Side-chain replacements in a minibinder against a MarR family regulator

The starting design is a 63-residue, three-helix minibinder. Its target is a MarR family winged helix-turn-helix transcriptional regulator from Breoghania sp., possibly one domain of it.

Target: MTVEPTERPISFLLTDLARLARRHFAKGLADARLGLTLGEARTLAFVQRLSDTRQSVLAEYLGVEPMTLVGFLDRLEAAGLVERCPDPNDRRAKLIRLTDKAALAIHCFDPLIESIRKQAFAGFSDADIERTFALLQALQTNLATNTPEPAADGNKKTR

Starting design: SEKERENKEIIEAIRKVLRELLETKDSKEQRELERELYQLTRRALDSGISPKELVAVYKEFLQ

Predicted starting complex, target first:
């Protein structure tokens, strides 16, 4: 028995898509023997995409506890891949950025990320792909407007 | 075969771009090379080259 696509809760669909994408990324990391855990690789990928991101924002985007992110950042910093700098506009905040060493190394994720894109959009026309991105961006914009403050207990659910 | 030749050409094009990225100091040139690398990587996957194989090519250029 099938359920019409729009009858499914949108939040369940988004969570499922994220979980499936992460599972493919983790497999790719293992197959390629890149020497990073899923958490570390995801952290590095988000640092690249968000550029000069506050540590607190990065934890929120990753969906992890702040102390979990500190652990990832410690490992990445020890490997010379990220650096933590005080925000010149707020001394109590840290900005996270890629090192020069990481700038080339992070491209190793590109084949894995693009493989996920290729699989996810299998059978789509270019026009449908473009429309999908535009619609997802619009959803992101709608949900970002008037975003509630994060709860004190944070996201502790498994990924 | 023709497919094998095409794949070798795509991979060699990727190697060339990666070599140029190691040498460039100009941020405009770097962004152009990164865009080219992105397009070549997509072409390689479309041609049937595995993600694992492509990562191995990228790793040739890491310390």
């Amino acid at each position: 028995m099938t359920v019409e696509p729009t009858e499914r809760p949108i939040s369940f669909l988004l969570t499922d898509l994220a979980r499936l994408a992460r599972r493919h990324f983790a497999k790719g990391l293992a197959d390629a023997r890149l020497g990073l855990t899923l958490g570390e690789a995801r952290t590095l990928a988000f640092v690249q995409r968000l550029s000069d991101t506050r540590q607190s924002v990065l934890a929120e985007y990753l969906g992890v506890e702040p102390m979990t992110l500190v652990g990832f950042l410690d490992r990445l910093e020890a490997a010379g891949l990220v650096e933590r700098c005080p925000d010149p506009n707020d001394r109590r905040a840290k900005l996270i950025r890629l090192t020069d060493k990481a700038a080339l190394a992070i491209h190793c994720f590109d084949p894995l990320i693009e493989s996920i894109r290729k699989q996810a959009f299998a059978g789509f026309s270019d026009a449908d792909i473009e429309r999908t991105f535009a619609l997802l961006q619009a959803l992101q914009t709608n949900l970002a407007t008037n975003t509630p403050e994060p709860a004190a207990d944070g996201n502790k659910k498994t990924r | 075969s023709e497919k094998e030749r095409e794949n070798k050409e795509i991979i060699e094009a990727i190697r060339k771009v990666l070599r140029e990225l190691l040498e460039t100091k100009d941020s405009k040139e770097q962004r152009e090379l990164e865009r080219e690398l992105y397009q070549l990587t997509r072409r390689a996957l479309d041609s049937g080259i595995s993600p694992k194989e492509l990562v191995a090519v990228y790793k040739e250029f890491l310390q």

Binder helices 2 and 3 lie along the target's helical stretch from L104 to K118. Helix 3 also reaches target D31 through L34, and helix 1 touches target L104. All structures and changes in binding here are computed, not measured. Each mutant is made from the running best and compared with it. Residues belong to the binder unless marked as the target's.

1. Problem: Say what T to N at position 41 and L to Y at 54 do to the predicted interaction. Solution: They loosen it greatly. T41 in helix 2 and L54 in helix 3 both rest on target P111, and the mutant has no reliable pose. That nonpolar ring may suit neither a polar amide nor added bulk.

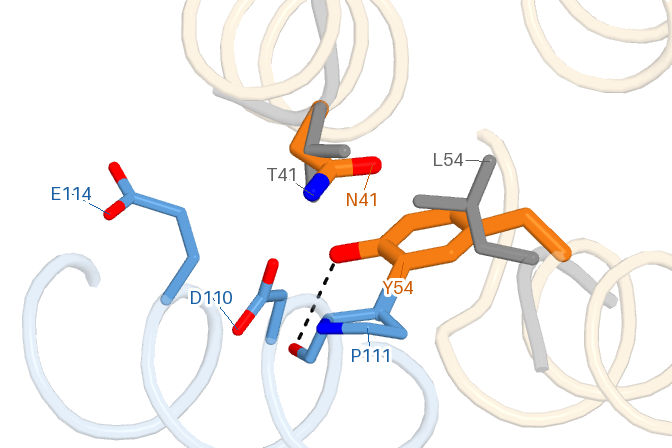
T to N at 41 and L to Y at 54 near target P111, with old side chains gray, new ones orange and target residues blue. These views use one predicted model apiece and draw its polar contacts as dashes; the text follows the consensus of the predictions, so the two can differ.

2. Problem: Do L to V at position 37, R to K at 42 and D to P at 46 strengthen or weaken the modelled complex? Solution: They weaken it. Position 37 loses target H107, and K42 touches target E114 without arginine's salt bridge, although Y38 gains a hydrogen bond there. Proline may also strain helix 2.

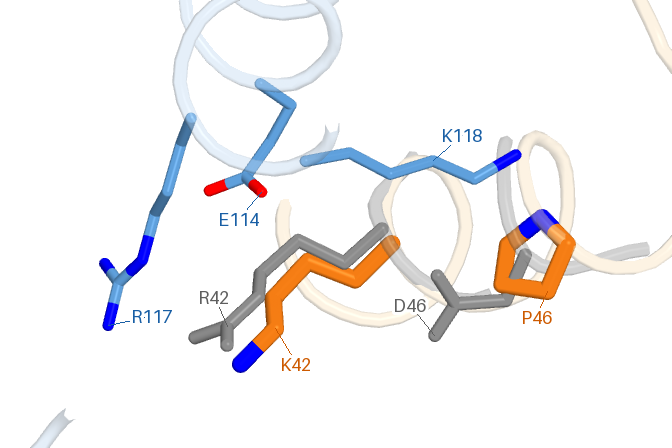
R to K at 42 and D to P at 46, with target E114, R117 and K118.

3. Problem: With P to T at position 51 and V to E at 55, does the mutant gain or lose predicted affinity? Solution: It loses heavily. P51 lies against target S115, and V55 nestles among target A32, L34, P111 and L112. No dependable pose remains, plausibly because burying a charge in that greasy pocket is costly.

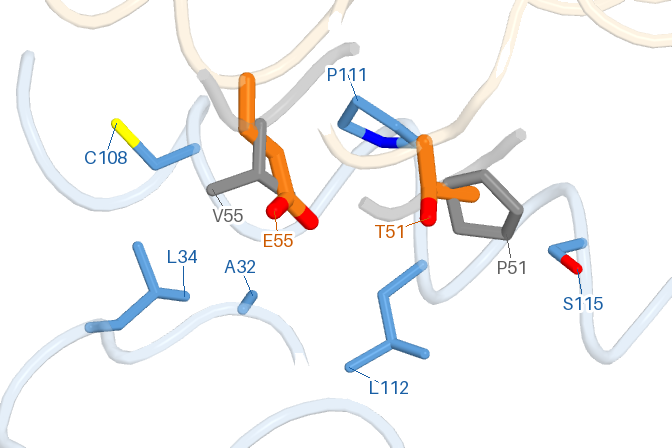
P to T at 51 and V to E at 55, with target L34, P111, L112 and S115.

4. Problem: Classify the predicted effect of K to A at position 52, E to K at 53 and L to V at 62: enhancing, neutral or detrimental? Solution: Enhancing. A52 still meets target D31, position 53 stays off the interface, and V62, in the closing loop, keeps target L104 and A105 but loses C108. These contacts do not explain the gain. All three replacements carry forward.

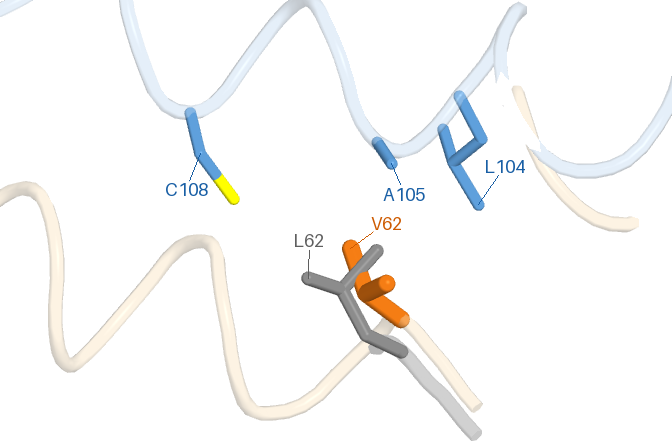
L to V at 62, with target L104, A105 and C108.

5. Problem: Say what Y to F at position 38 and L to V at 45 do to the modelled interaction. Solution: They tighten it. F38 stays on target E114, giving up tyrosine's hydrogen bond to target R117. V45 keeps target E114 and S115 and adds K118, including a backbone hydrogen bond. L37, T41 and P51 gain packing while K59 loses some, so smaller side chains may seat helix 2 more closely. Both replacements join the running best.

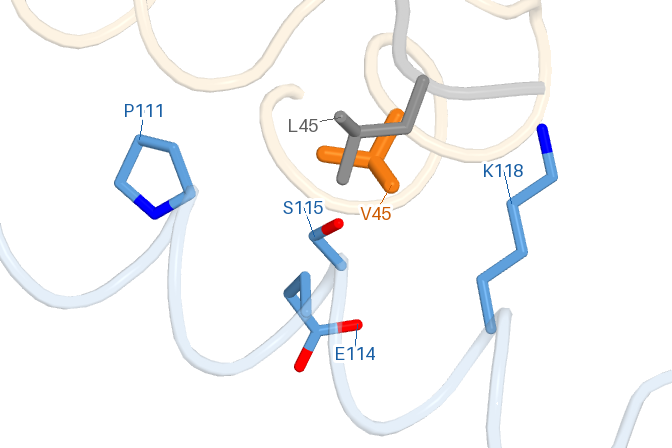
L to V at 45, with target E114, S115 and K118.

6. Problem: Are P to A at position 51 and Y to K at 58 predicted to strengthen or weaken the complex? Solution: To weaken it greatly. P51 touches target P111 and S115, while Y58 in helix 3 spans target H107, C108 and P111. The mutant finds no convincing pose, perhaps because a flexible, charged lysine cannot replace a broad ring.

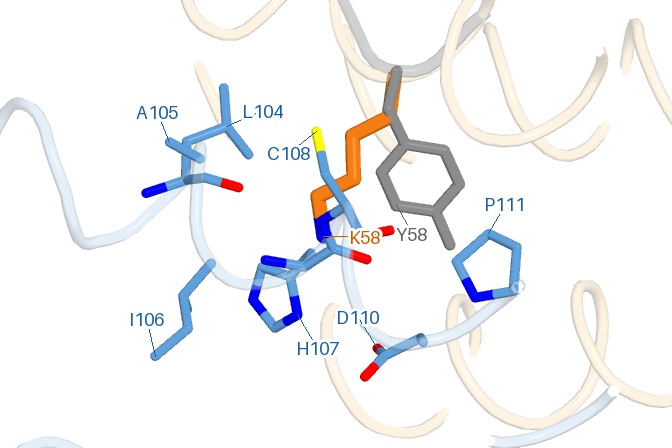
Y to K at 58, laid onto the earlier design's pose, with target H107, C108 and P111.

7. Problem: Tell me whether L to M at position 18, L to I at 21 and D to S at 46 raise or lower predicted affinity. Solution: They lower it. Both helix 1 positions ease away from target L104, and neutral S46 cannot keep the salt bridge D46 now makes with target R117. Either loss could matter.

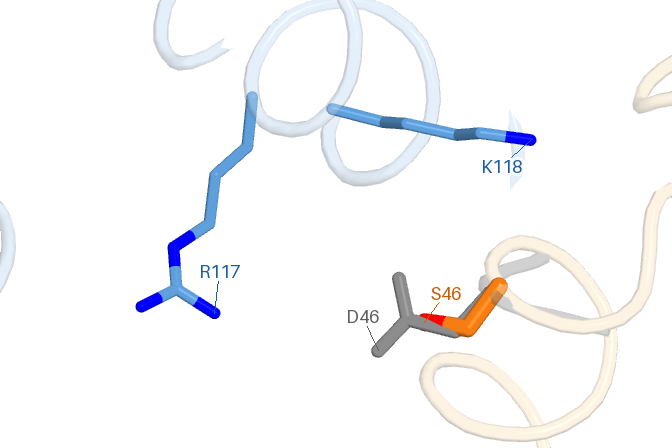
D to S at 46, with target R117 and K118.

8. Problem: Classify Y to E at position 58 with V to Y at 62: is the computed effect enhancing, neutral or detrimental? Solution: Strongly detrimental. E58 keeps target C108 but loses H107 and P111, and E34's hydrogen bond to target H107 disappears. Y62 touches the same residues as valine, making the missing ring at 58 the likelier cause.

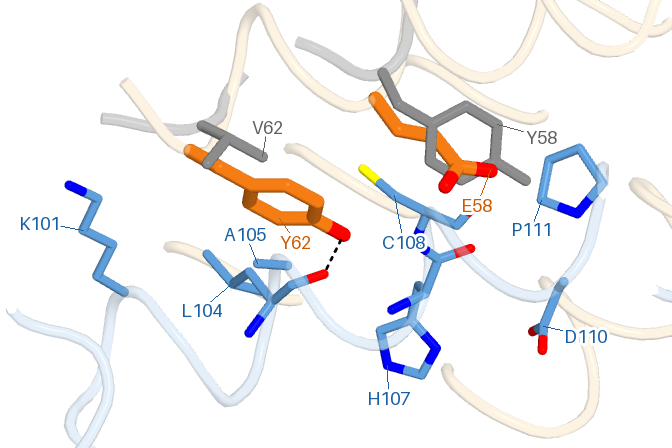
Y to E at 58 and V to Y at 62, with target L104, H107, C108 and P111.

9. Problem: Say what K to E at position 8, P to A at 51 and V to A at 55 do to the predicted interaction. Solution: They loosen it. Position 8 is off the interface, and A51 trades target S115 for L112. A55 only grazes the pocket, probably leaving it underfilled, and K59 loses its hydrogen bond to the backbone of target A32.

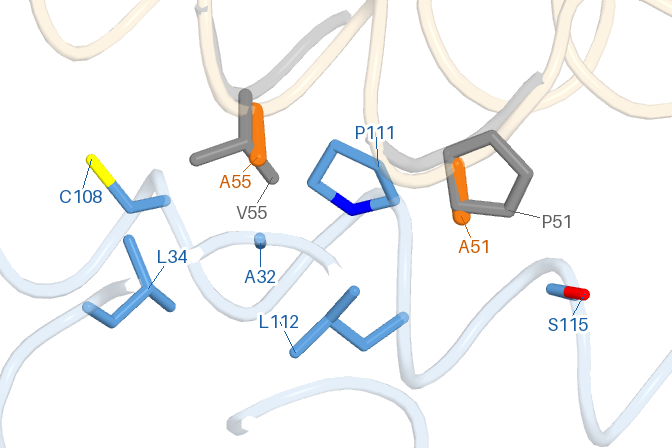
P to A at 51 and V to A at 55, with target A32, P111, L112 and S115.

10. Problem: Do T to Y at position 41, A to F at 52 and L to V at 54 strengthen or weaken the modelled complex? Solution: They weaken it severely, leaving no reliable pose. T41 fits against target D110 and P111, where a ring may be too large. Lost L54 packing on target P111, or new bulk near target D31, could also contribute.

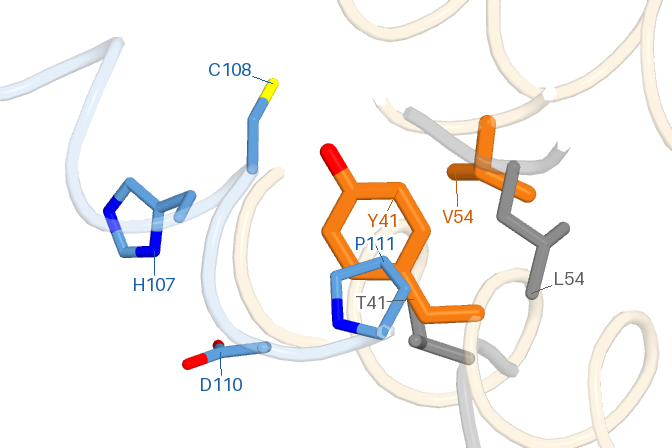
T to Y at 41 and L to V at 54, with target D110 and P111.

11. Problem: With L to Y at position 18, R to K at 42 and D to N at 46, does the mutant gain or lose predicted affinity? Solution: It loses a great deal. Y18 adds a hydrogen bond to the backbone of target L104, but the salt bridges to target E114 and R117 both vanish. K42 also remains near positive target R117, so repulsion may persist without the compensating attraction.

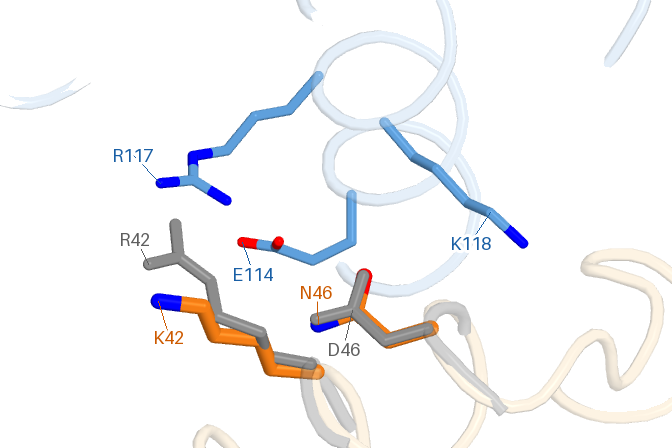
R to K at 42 and D to N at 46, with target E114, R117 and K118.

12. Problem: Classify the predicted effect of E to R at position 9 and V to A at 55: enhancing, neutral or detrimental? Solution: Strongly detrimental. A55 again barely reaches the pocket, and K59 loses its bond to target A32. Position 9 makes no steady target contact either way, so the contacts do not explain why this drop exceeds mutant 9's.

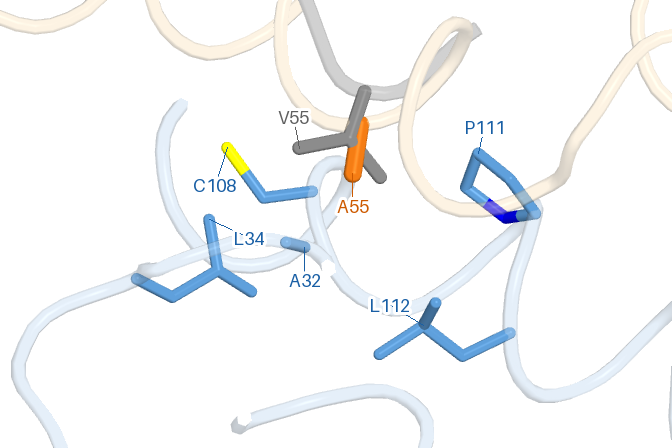
V to A at 55, with target A32, L34, C108, P111 and L112.

13. Problem: Say what F to N at position 38 and R to H at 42 do to the modelled interaction. Solution: They loosen it. N38 only brushes target E114, where the ring packed, and H42 offers that glutamate a hydrogen bond in place of a salt bridge. Target E114 seems to favor both nonpolar cover and a charged partner.

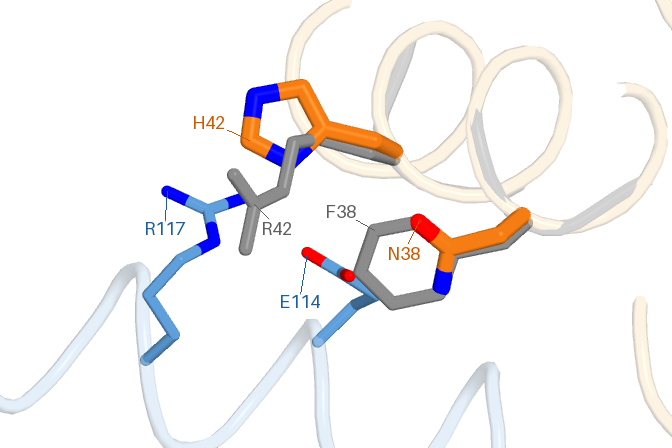
F to N at 38 and R to H at 42, with target E114 and R117.

14. Problem: Are R to Y at position 42, V to S at 45 and V to W at 55 predicted to strengthen or weaken the complex? Solution: To weaken it drastically, with no credible pose. Tyrosine cannot form a salt bridge with target E114, serine offers less packing toward target K118, and tryptophan probably overfills the pocket at 55. Their shares cannot be separated.

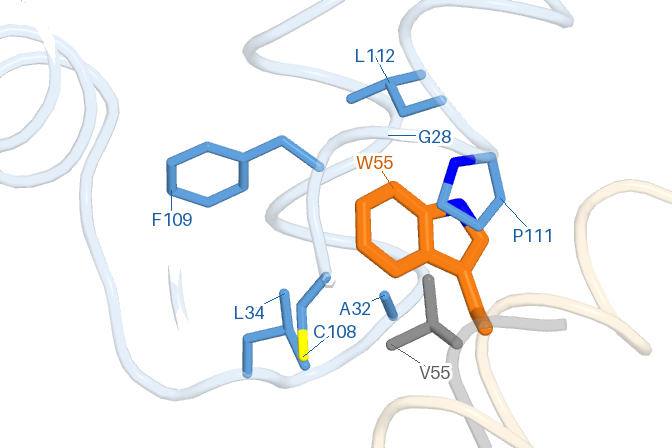
V to W at 55, with target A32, L34, C108, P111 and L112.

15. Problem: Tell me whether P to A at position 51 with V to A at 55 raises or lowers predicted affinity. Solution: It lowers it. As in mutant 9, A51 shifts from target S115 to L112, A55 loses valine's snug fit, and K59 releases target A32. This pair therefore suffices for a loss without the replacement at 8.

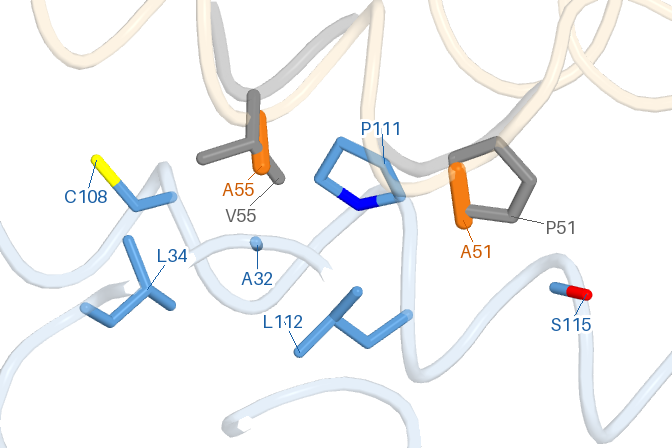
P to A at 51 and V to A at 55, with target L34, P111, L112 and S115.

16. Problem: Classify L to E at position 18, E to R at 34 and Y to K at 58: is the computed effect enhancing, neutral or detrimental? Solution: Strongly detrimental. No trustworthy pose emerges. E34 and Y58 both hold target H107, and two positive side chains may suit it poorly. E18 also brings charge toward nonpolar target L104.

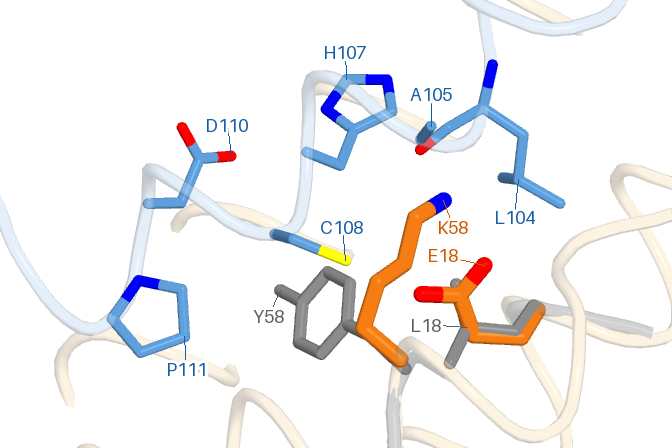
L to E at 18 and Y to K at 58, laid onto the earlier design's pose, with target L104, H107 and P111.

17. Problem: Say what L to V at position 18, E to P at 34 and V to F at 55 do to the predicted interaction. Solution: They loosen it greatly. V18 gains packing on target L104, but P34 loses the hydrogen bond to target H107 and may distort helix 2. F55 loses target L34, P51 leaves target S115, and K59 releases target R33, suggesting the ring pushes helix 3 out of place.

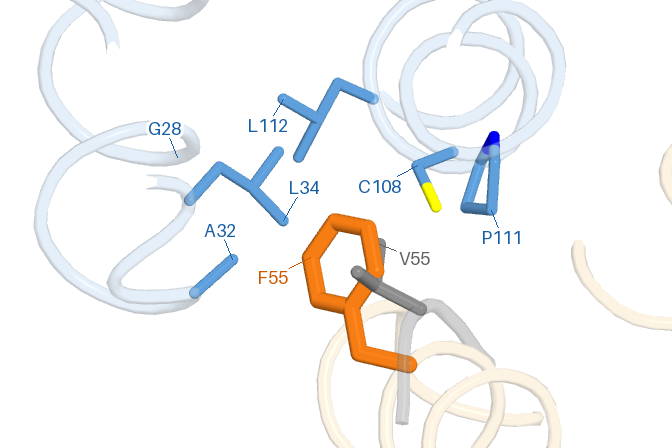
V to F at 55, with target A32, L34, C108, P111 and L112.

18. Problem: Do E to A at position 23 and V to A at 55 strengthen or weaken the modelled complex? Solution: They weaken it. Position 23 is off the interface, while A55 again skims the pocket and K59 loses its bond to target A32. New packing by A52 and V62 apparently cannot compensate. Every mutant carrying A55 fares worse, implicating it, though it never appears alone.

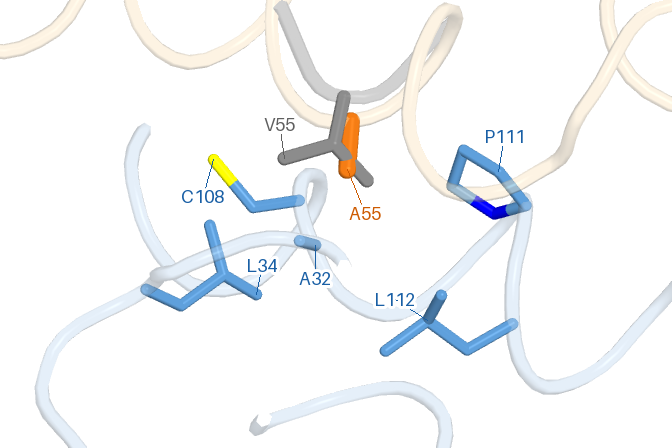
V to A at 55, with target A32, L34, P111 and L112.

19. Problem: With A to L at position 52, Y to L at 58 and F to R at 61, does the mutant gain or lose predicted affinity? Solution: It loses affinity. L52 gains packing on target D31 and A32, but R61 loses a light touch on target L104. L58 keeps target C108 and P111, yet both it and E34's hydrogen bond let go of target H107. Leucine seems only a partial substitute for the ring.

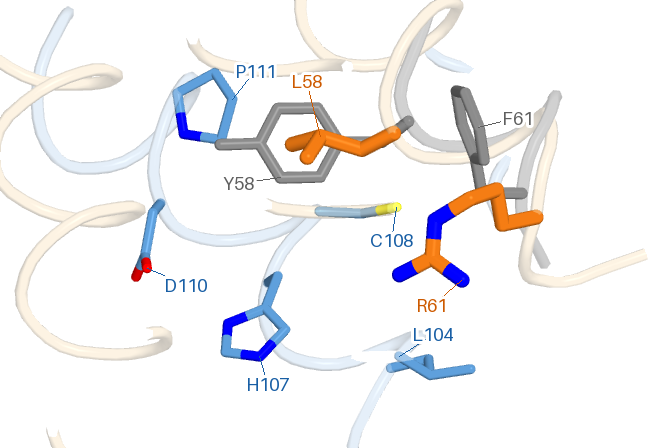
Y to L at 58 and F to R at 61, with target L104, H107, C108 and P111.

The overall best is mutant 5, carrying F38, V45, A52, K53 and V62. It is predicted to bind far better than the starting design, with a confidently modelled interface.

Final design: SEKERENKEIIEAIRKVLRELLETKDSKEQRELERELFQLTRRAVDSGISPAKLVAVYKEFVQ

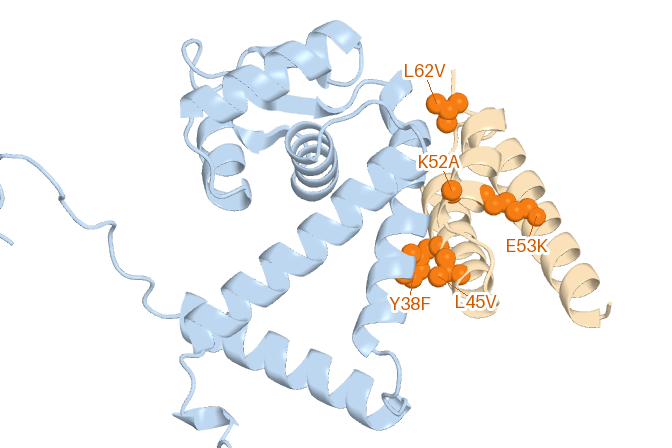
The final complex, with target pale blue, binder pale orange and side chains that differ from the start as orange spheres.

Because replacements always come in groups, preferences at single positions are inferences. The predictions favor a closely fitted, largely nonpolar core around target P111: valine at 55, tyrosine at 58, and T41, P51 and L54 alongside. L21, L22 and V62 cover target L104, while F38 and V45 lie against target E114.

Around that core, they favor R42 pairing with target E114, D46 pairing with target R117, E34 hydrogen bonding to target H107, and K59 bonding to the backbone of target A32 and R33. They disfavor shrinking, enlarging or charging position 55, removing the ring at 58, giving up the salt bridges, and putting proline into helix 2.